# Mutating a minibinder against a PAS domain

The target is a PAS domain protein from Alphaproteobacteria: MIQIYPSEDYPDFSYMNEPHPIEAQSLQPAHPVMAFYQYWLSLNDGKTPHRTTFNPFKVPSALPWIILFEQVAASDDPEAEPDYRVRLHGSGISAVIKASWKGRLLSQQMDHAMFLKRCAEFKRVLDSGQPQFSRGDMIVNQIKWIITRGIFPMHVEGGSPQIFFLGVSEKHI

The starting design is a 65-residue minibinder: MSPRDRQFQRKPEAFIPEVIAESRRAARRAGRGDLSDADWRAVRRFIRRVKRAARRLFDVLGEPV

Backbone model:
């Protein structure tokens, strides 16, 4: 099912269907998600690395496709699902969405049902300490895209956990 | 100099030689002997873009949370 959000308060963004899981091994070695994954694995022997070890110059092909999310409390209720704030995103993401999401909350980008699905996948990554990979079809500003997704956890000393989300997007023609 | 600053200085140095080496391999695959003036301009533009993107990410990663 395709869901279209109002453009003023939310980007015109929807997945045409739920992104399906893929194995990292299905990606070509030079693919930006695979390049990021190999670097991520190197930082702490396959376990979640600390962000202080991350050097962006090691993954130049991935930089355009990064969204850095920071987990934030959604309410005073400790049982409520957390939200995620965009700290920054790369120029490739900017070209796809034609906007800046810096400072916006994930919940502000989609309807509540879609938000809960995204939160659930982030929670699985944070709980397991392992990245997850997926591929999907999405519509952004009435353009159809194929997106290859990599969701990577990162430890932050004295702070909320962070997610390096890679959304490598190409037009569907 | 912080450990992050030392790491940053070392990593940019390794990055630039690798970009140049890959660009030379690409020129040879395309039948050119070495990098042309146009190739060098493209290499410089790419390195600047990566440095800009990387610095923005370093700045955010260095902020308290």
């Amino acid at each position: 099912m395709i869901q279209i959000y109002p453009s003023e308060d939310y980007p015109d963004f929807s997945y045409m269907n739920e992104p399906h899981p893929i194995e990292a091994q299905s990606l070509q070695p030079a693919h930006p998600v695979m390049a990021f994954y190999q670097y991520w694995l190197s930082l702490n022997d396959g376990k979640t690395p600390h962000r202080t070890t991350f050097n962006p110059f090691k993954v130049p092909s991935a930089l355009p496709w990064i969204i850095l999310f920071e987990q934030v409390a959604a309410s005073d209720d400790p049982e409520a699902e957390p939200d995620y704030r965009v700290r920054l995103h790369g120029s490739g993401i900017s070209a796809v969405i034609k906007a800046s999401w810096k400072g916006r909350l994930l919940s502000q980008q989609m309807d509540h049902a879609m938000f809960l699905k995204r939160c659930a996948e982030f929670k699985r990554v944070l709980d397991s300490g392992q990245p997850q990979f997926s591929r999907g079809d999405m519509i952004v500003n009435q353009i159809k895209w194929i997106i290859t997704r990599g969701i990577f956890p990162m430890h932050v000393e004295g702070g909320s956990p962070q997610i390096f989300f890679l959304g490598v997007s190409e037009k569907h023609i | 100099m912080s450990p992050r600053d030392r790491q940053f200085q070392r990593k940019p140095e390794a990055f630039i030689p690798e970009v140049i080496a890959e660009s030379r391999r690409a020129a040879r695959r395309a039948g050119r002997g070495d990098l042309s003036d146009a190739d060098w301009r493209a290499v410089r533009r790419f390195i600047r873009r990566v440095k800009r993107a990387a610095r923005r990410l370093f700045d955010v990663l260095g902020e308290p949370v």

The site combines a largely hydrophobic surface, including the target's F54, P56, F57, P60, L88 and F164, with the charged R51 and R87. The binder meets it with two helices and a closing loop. Every structure and change in binding described here is a computational prediction, with no measurement to confirm it.

## What does F to H at position 58 do?

Predicted affinity falls sharply. The binder's F58, in helix 2, rests against the target's N55, P56 and F57, and the histidine variant cannot be placed reliably. A smaller, more polar ring may cover this patch less well in the starting design, which remains the working design.

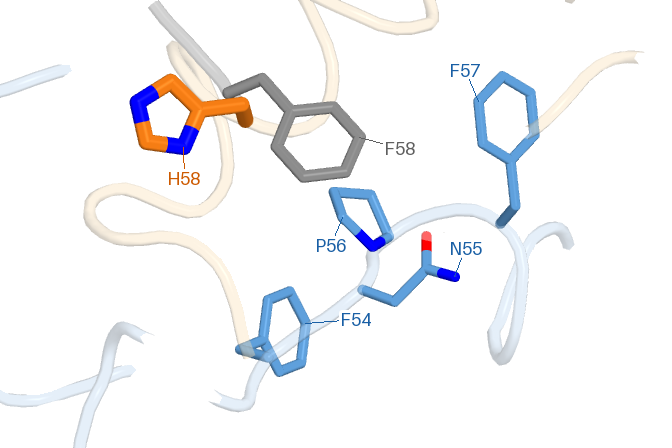
F to H at position 58 on the earlier pose near target N55, P56 and F57, with the old side chain gray, the new one orange and the target blue. The close-ups each come from a single predicted structure, whose polar contacts are dashed; the text counts only contacts that most of the models share.

## How does L to F at position 61 fare?

This is expected to be a much weaker binder. L61, in helix 2, nestles against the target's R51, F54 and F164 while its backbone hydrogen-bonds to R51. Phenylalanine yields no trustworthy complex, perhaps because a rigid ring fits the space poorly.

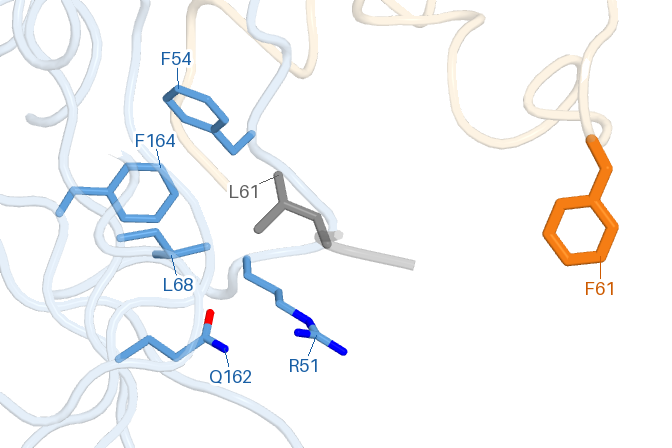
L to F at position 61, overlaid on the earlier pose near target R51, F54 and F164.

## What about K to F at position 11?

Predicted affinity holds roughly steady, so the working design stays. K11, in helix 1, only grazes the target's N55. Phenylalanine meets the target's H31, P32 and V168 in a different modelled pose, with no evident benefit.

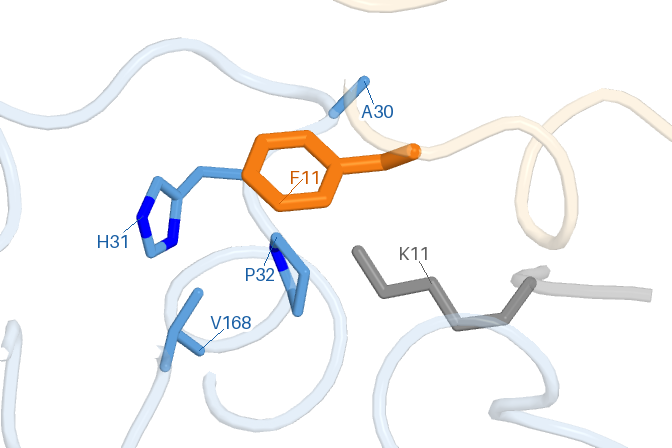
K to F at position 11, with the old binder overlaid on the new pose near target H31, P32 and V168.

## What follows from L to K at position 61?

The mutation is predicted to be severely damaging. Leucine's fit against the target's F54 and F164 gives way to an uncertain placement. Putting a positive charge among those rings, beside the target's R51, is probably costly.

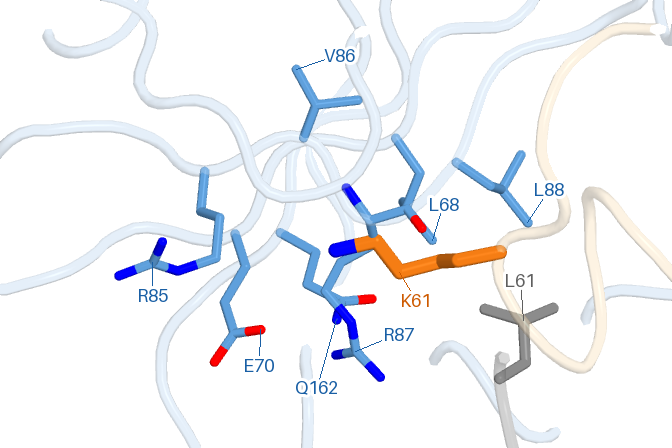
L to K at position 61, overlaid on the earlier pose near target L68, R87 and L88.

## What does Q to H at position 7 change?

It is predicted to be tolerated, without a gain, and is not kept. Q7, in helix 1, brushes the target's T52, and histidine finds no lasting partner. The position seems peripheral.

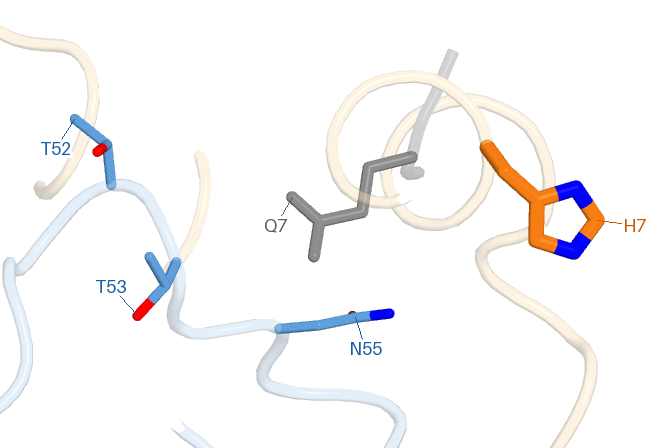
Q to H at position 7, near target T52, T53 and N55.

## How does F to Y at position 46 fare?

Predicted affinity rises, and Y46 joins the working design. This helix 2 residue skims the target's P60 as phenylalanine, and both P60 and S61 as tyrosine. A hydroxyl may suit the interface's edge, but such light contacts do not really explain the gain.

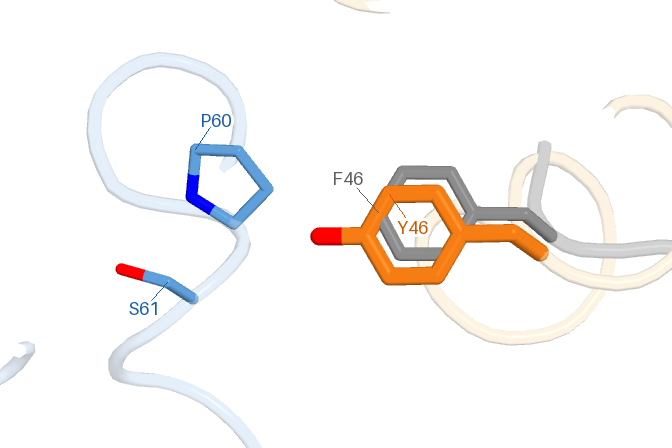
F to Y at position 46, near target P60 and S61.

## What do E to R at position 13 and F to H at position 58 do?

The pair is expected to help, and both mutations are carried forward. In helix 1, E13 lightly touches the target's F57, while arginine makes no consistent contact. The binder's F58, by now resting only on the target's P56, becomes a histidine that just grazes it. Meanwhile, the binder's F8, K11 and V50 gain contact with the target's F57.

That rearrangement may explain the gain, but neither mutation can claim it. H58 alone was predicted to hurt badly in the starting design, so its effect appears to depend on context.

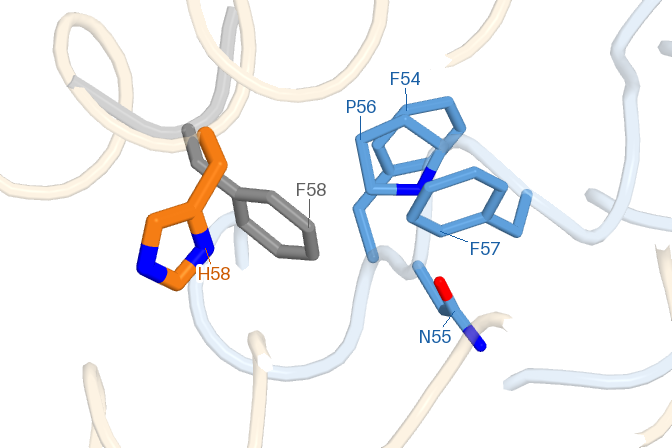
F to H at position 58, near target F54, N55, P56 and F57.

## What about K to I at position 11 with L to W at position 57?

Predicted affinity falls. Isoleucine keeps lysine's contact with the target's F57 but drops N55. In helix 2, tryptophan holds on to the target's P56 and L88 and reaches L63, I66, L68 and H89, but gives up F54 and F164. The binder's P12 also picks up the target's K58. Losing the aromatic partners may outweigh the added reach, though either mutation could be responsible.

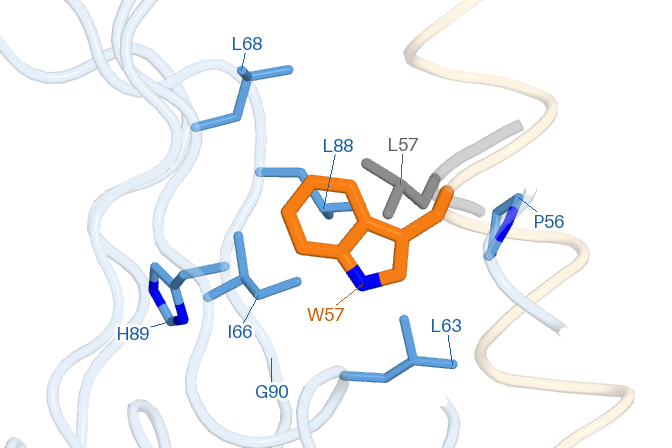
L to W at position 57, near target P56, L63, I66, L68, L88 and H89.

## How do K to F at position 51 and V to Y at position 65 fare?

Together they are predicted to be highly damaging. The binder's K51, in helix 2, lies against the target's F57, and V65, at the loop's end, against the target's V156 and G159. With both aromatic replacements, no dependable pose emerges. Either ring might crowd its surroundings.

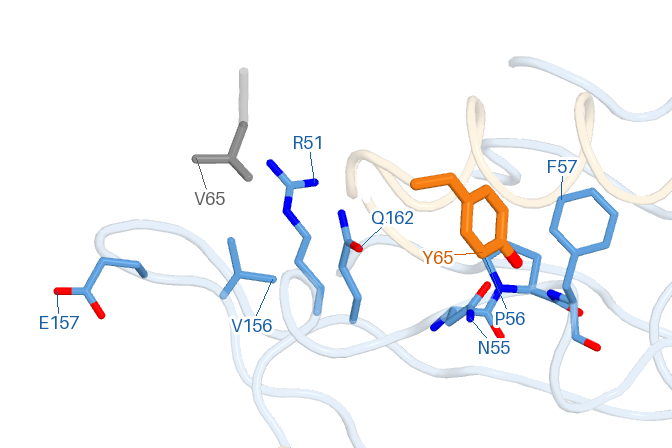
V to Y at position 65, overlaid on the earlier pose near target V156, E157 and Q162.

## What follows from K to L at position 11 and L to M at position 61?

The result is expected to be a weaker binder. L11 lets go of the target's N55 and F57. M61 preserves leucine's contacts, backbone hydrogen bond included, and adds the target's P56. Elsewhere, the binder's R56 loses the target's L88, and V65 loses the target's V156. Flexible methionine seems to fit, but the cost cannot be assigned to one mutation.

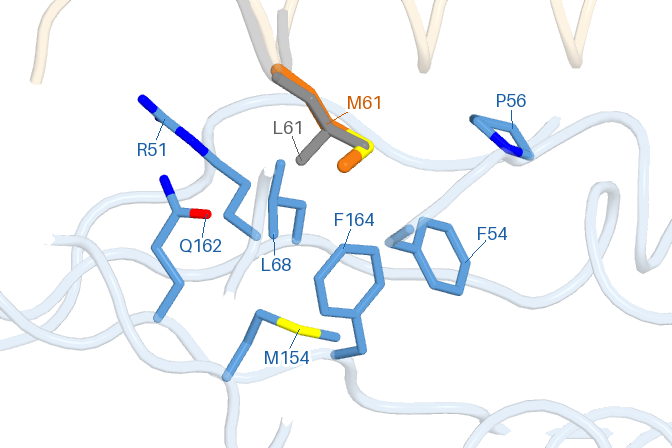
L to M at position 61, near target R51, F54, P56 and F164.

## What does E to L at position 63 do?

Predicted affinity drops steeply. The binder's E63, in the loop, forms a salt bridge with the target's R87 and a backbone hydrogen bond with the target's R51. Leucine leaves the complex poorly defined, plausibly because it offers these arginines no opposing charge.

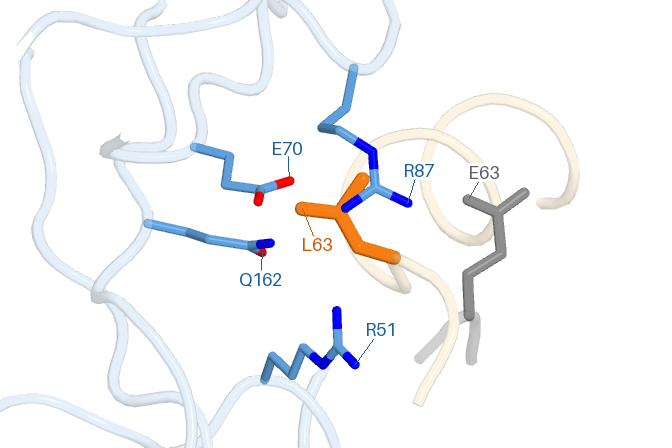
E to L at position 63, overlaid on the earlier pose near target R51, E70 and R87.

## What about F to K at position 15?

This step is expected to hurt badly. F15, in helix 1, sits on the target's F57 and P60, whereas lysine has no stable contact. The pose shifts: the binder's H58 settles on the target's P56, but F8, K11 and V50 all lose the target's F57. The ring at position 15 probably anchors this cluster.

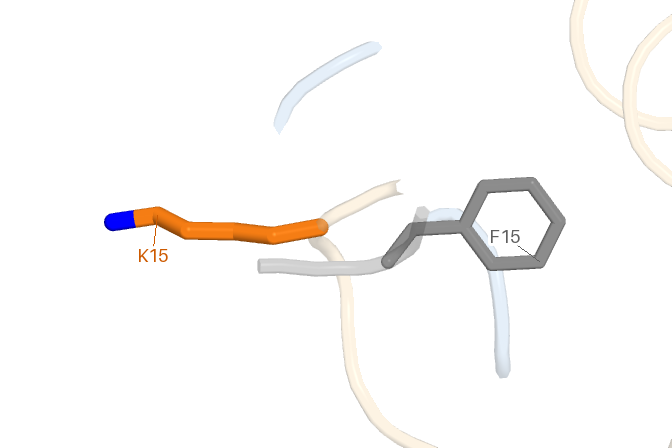
F to K at position 15, with the old binder overlaid on the new pose and no target residue close enough to draw.

## How does P to Y at position 12 fare?

Predicted affinity rises substantially, and Y12 enters the working design. Both residues contact the target's F57, while the binder's K51 now loses that partner and R56 stops resting on the target's L88. The contacts alone do not explain the gain. Tyrosine may offer F57 a broader aromatic face, and removing proline may steady helix 1.

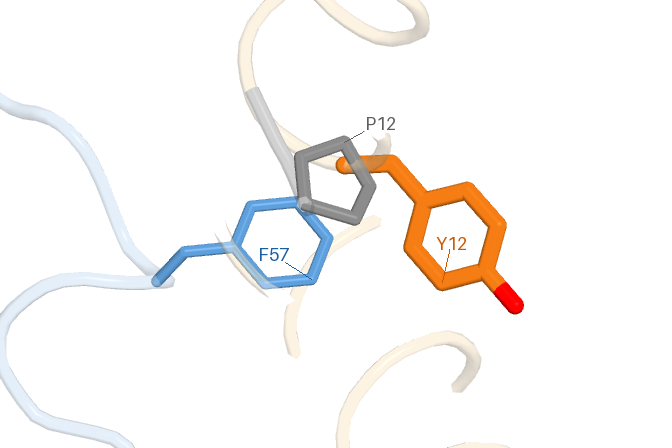
P to Y at position 12, beside target F57.

## What do L to F at position 57 and E to H at position 63 do?

This variant is expected to bind more weakly. Phenylalanine retains leucine's partners and adds the target's L63 and I66. Histidine keeps the backbone hydrogen bond to the target's R51 but loses the salt bridge to R87, and the binder's V65 leaves the target's G159. The missing charge is a plausible cause, consistent with leucine at position 63, though the new ring may also contribute.

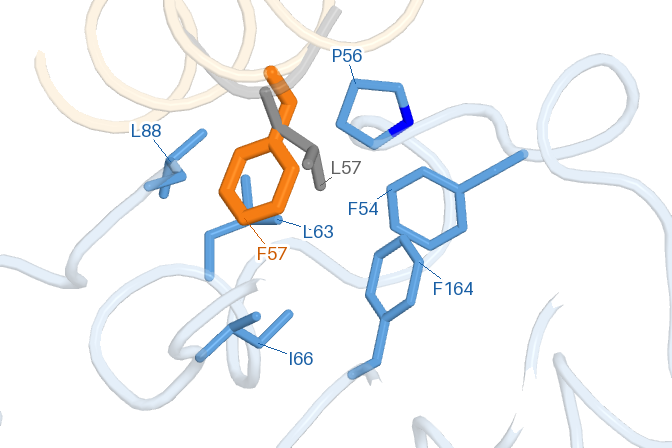
L to F at position 57, near target F54, P56, L63, I66, L88 and F164.

## What follows from L to Y at position 61?

Predicted affinity falls a long way. Where leucine fits against the target's R51, F54 and F164, tyrosine gives no credible binding arrangement. As with phenylalanine, the ring is probably too bulky or rigid.

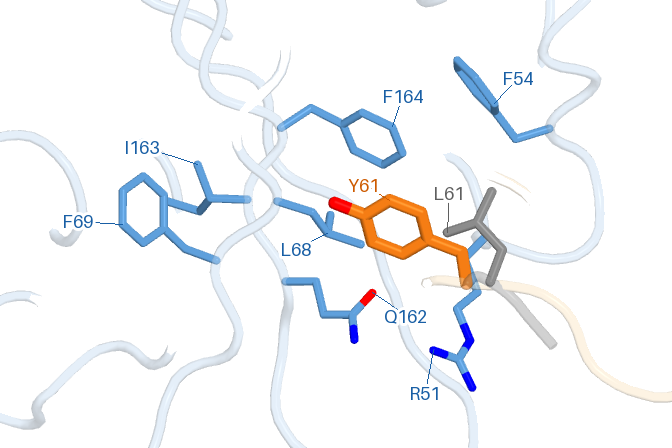
L to Y at position 61, overlaid on the earlier pose near target R51, F54 and F164.

## What about Y to L at position 12 with V to A at position 60?

The combination is predicted to be very damaging. L12 still meets the target's F57, but without an aromatic ring. In helix 2, V60 presses against the target's R87 and L88, whereas alanine only brushes R51 and R87. Both mutations remove interface bulk, and either could account for the loss.

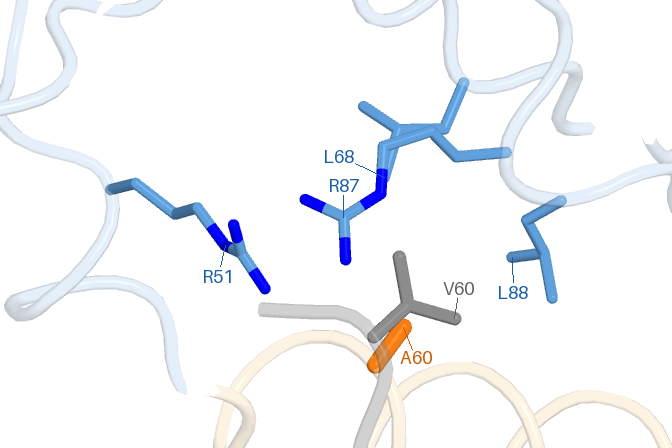
V to A at position 60, near target R51, R87 and L88.

## The resulting design

The best design carries Y12, R13, Y46 and H58. It has a confidently modelled interface and is expected to be a much stronger binder than the start.

Its sequence is: MSPRDRQFQRKYRAFIPEVIAESRRAARRAGRGDLSDADWRAVRRYIRRVKRAARRLHDVLGEPV

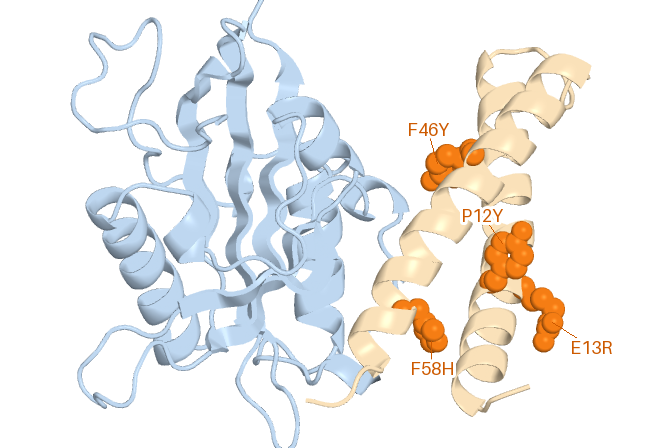
The final complex, with the target pale blue, the binder pale orange and the mutated side chains as orange spheres.

## What this target wants

The predictions favor surrounding the target's F57 with aromatic side chains at binder positions 12 and 15, supported by F8, K11, V50 and A54. Proline at 12 and lysine at 15 compare poorly.

Along helix 2, they favor medium-sized aliphatic residues: the binder's L57 and L61 against the target's F54 and F164, and V60 against the target's R87 and L88. Position 61 is the clearest case, where aromatic rings and lysine are best avoided. Larger residues at 57 and alanine at 60 look unpromising, but were tried only alongside other mutations.

In the loop, the predictions favor keeping the acidic E63 opposite the target's R87. At the edge, they prefer tyrosine at binder position 46, while H58 is supported only in the company of R13 and Y46.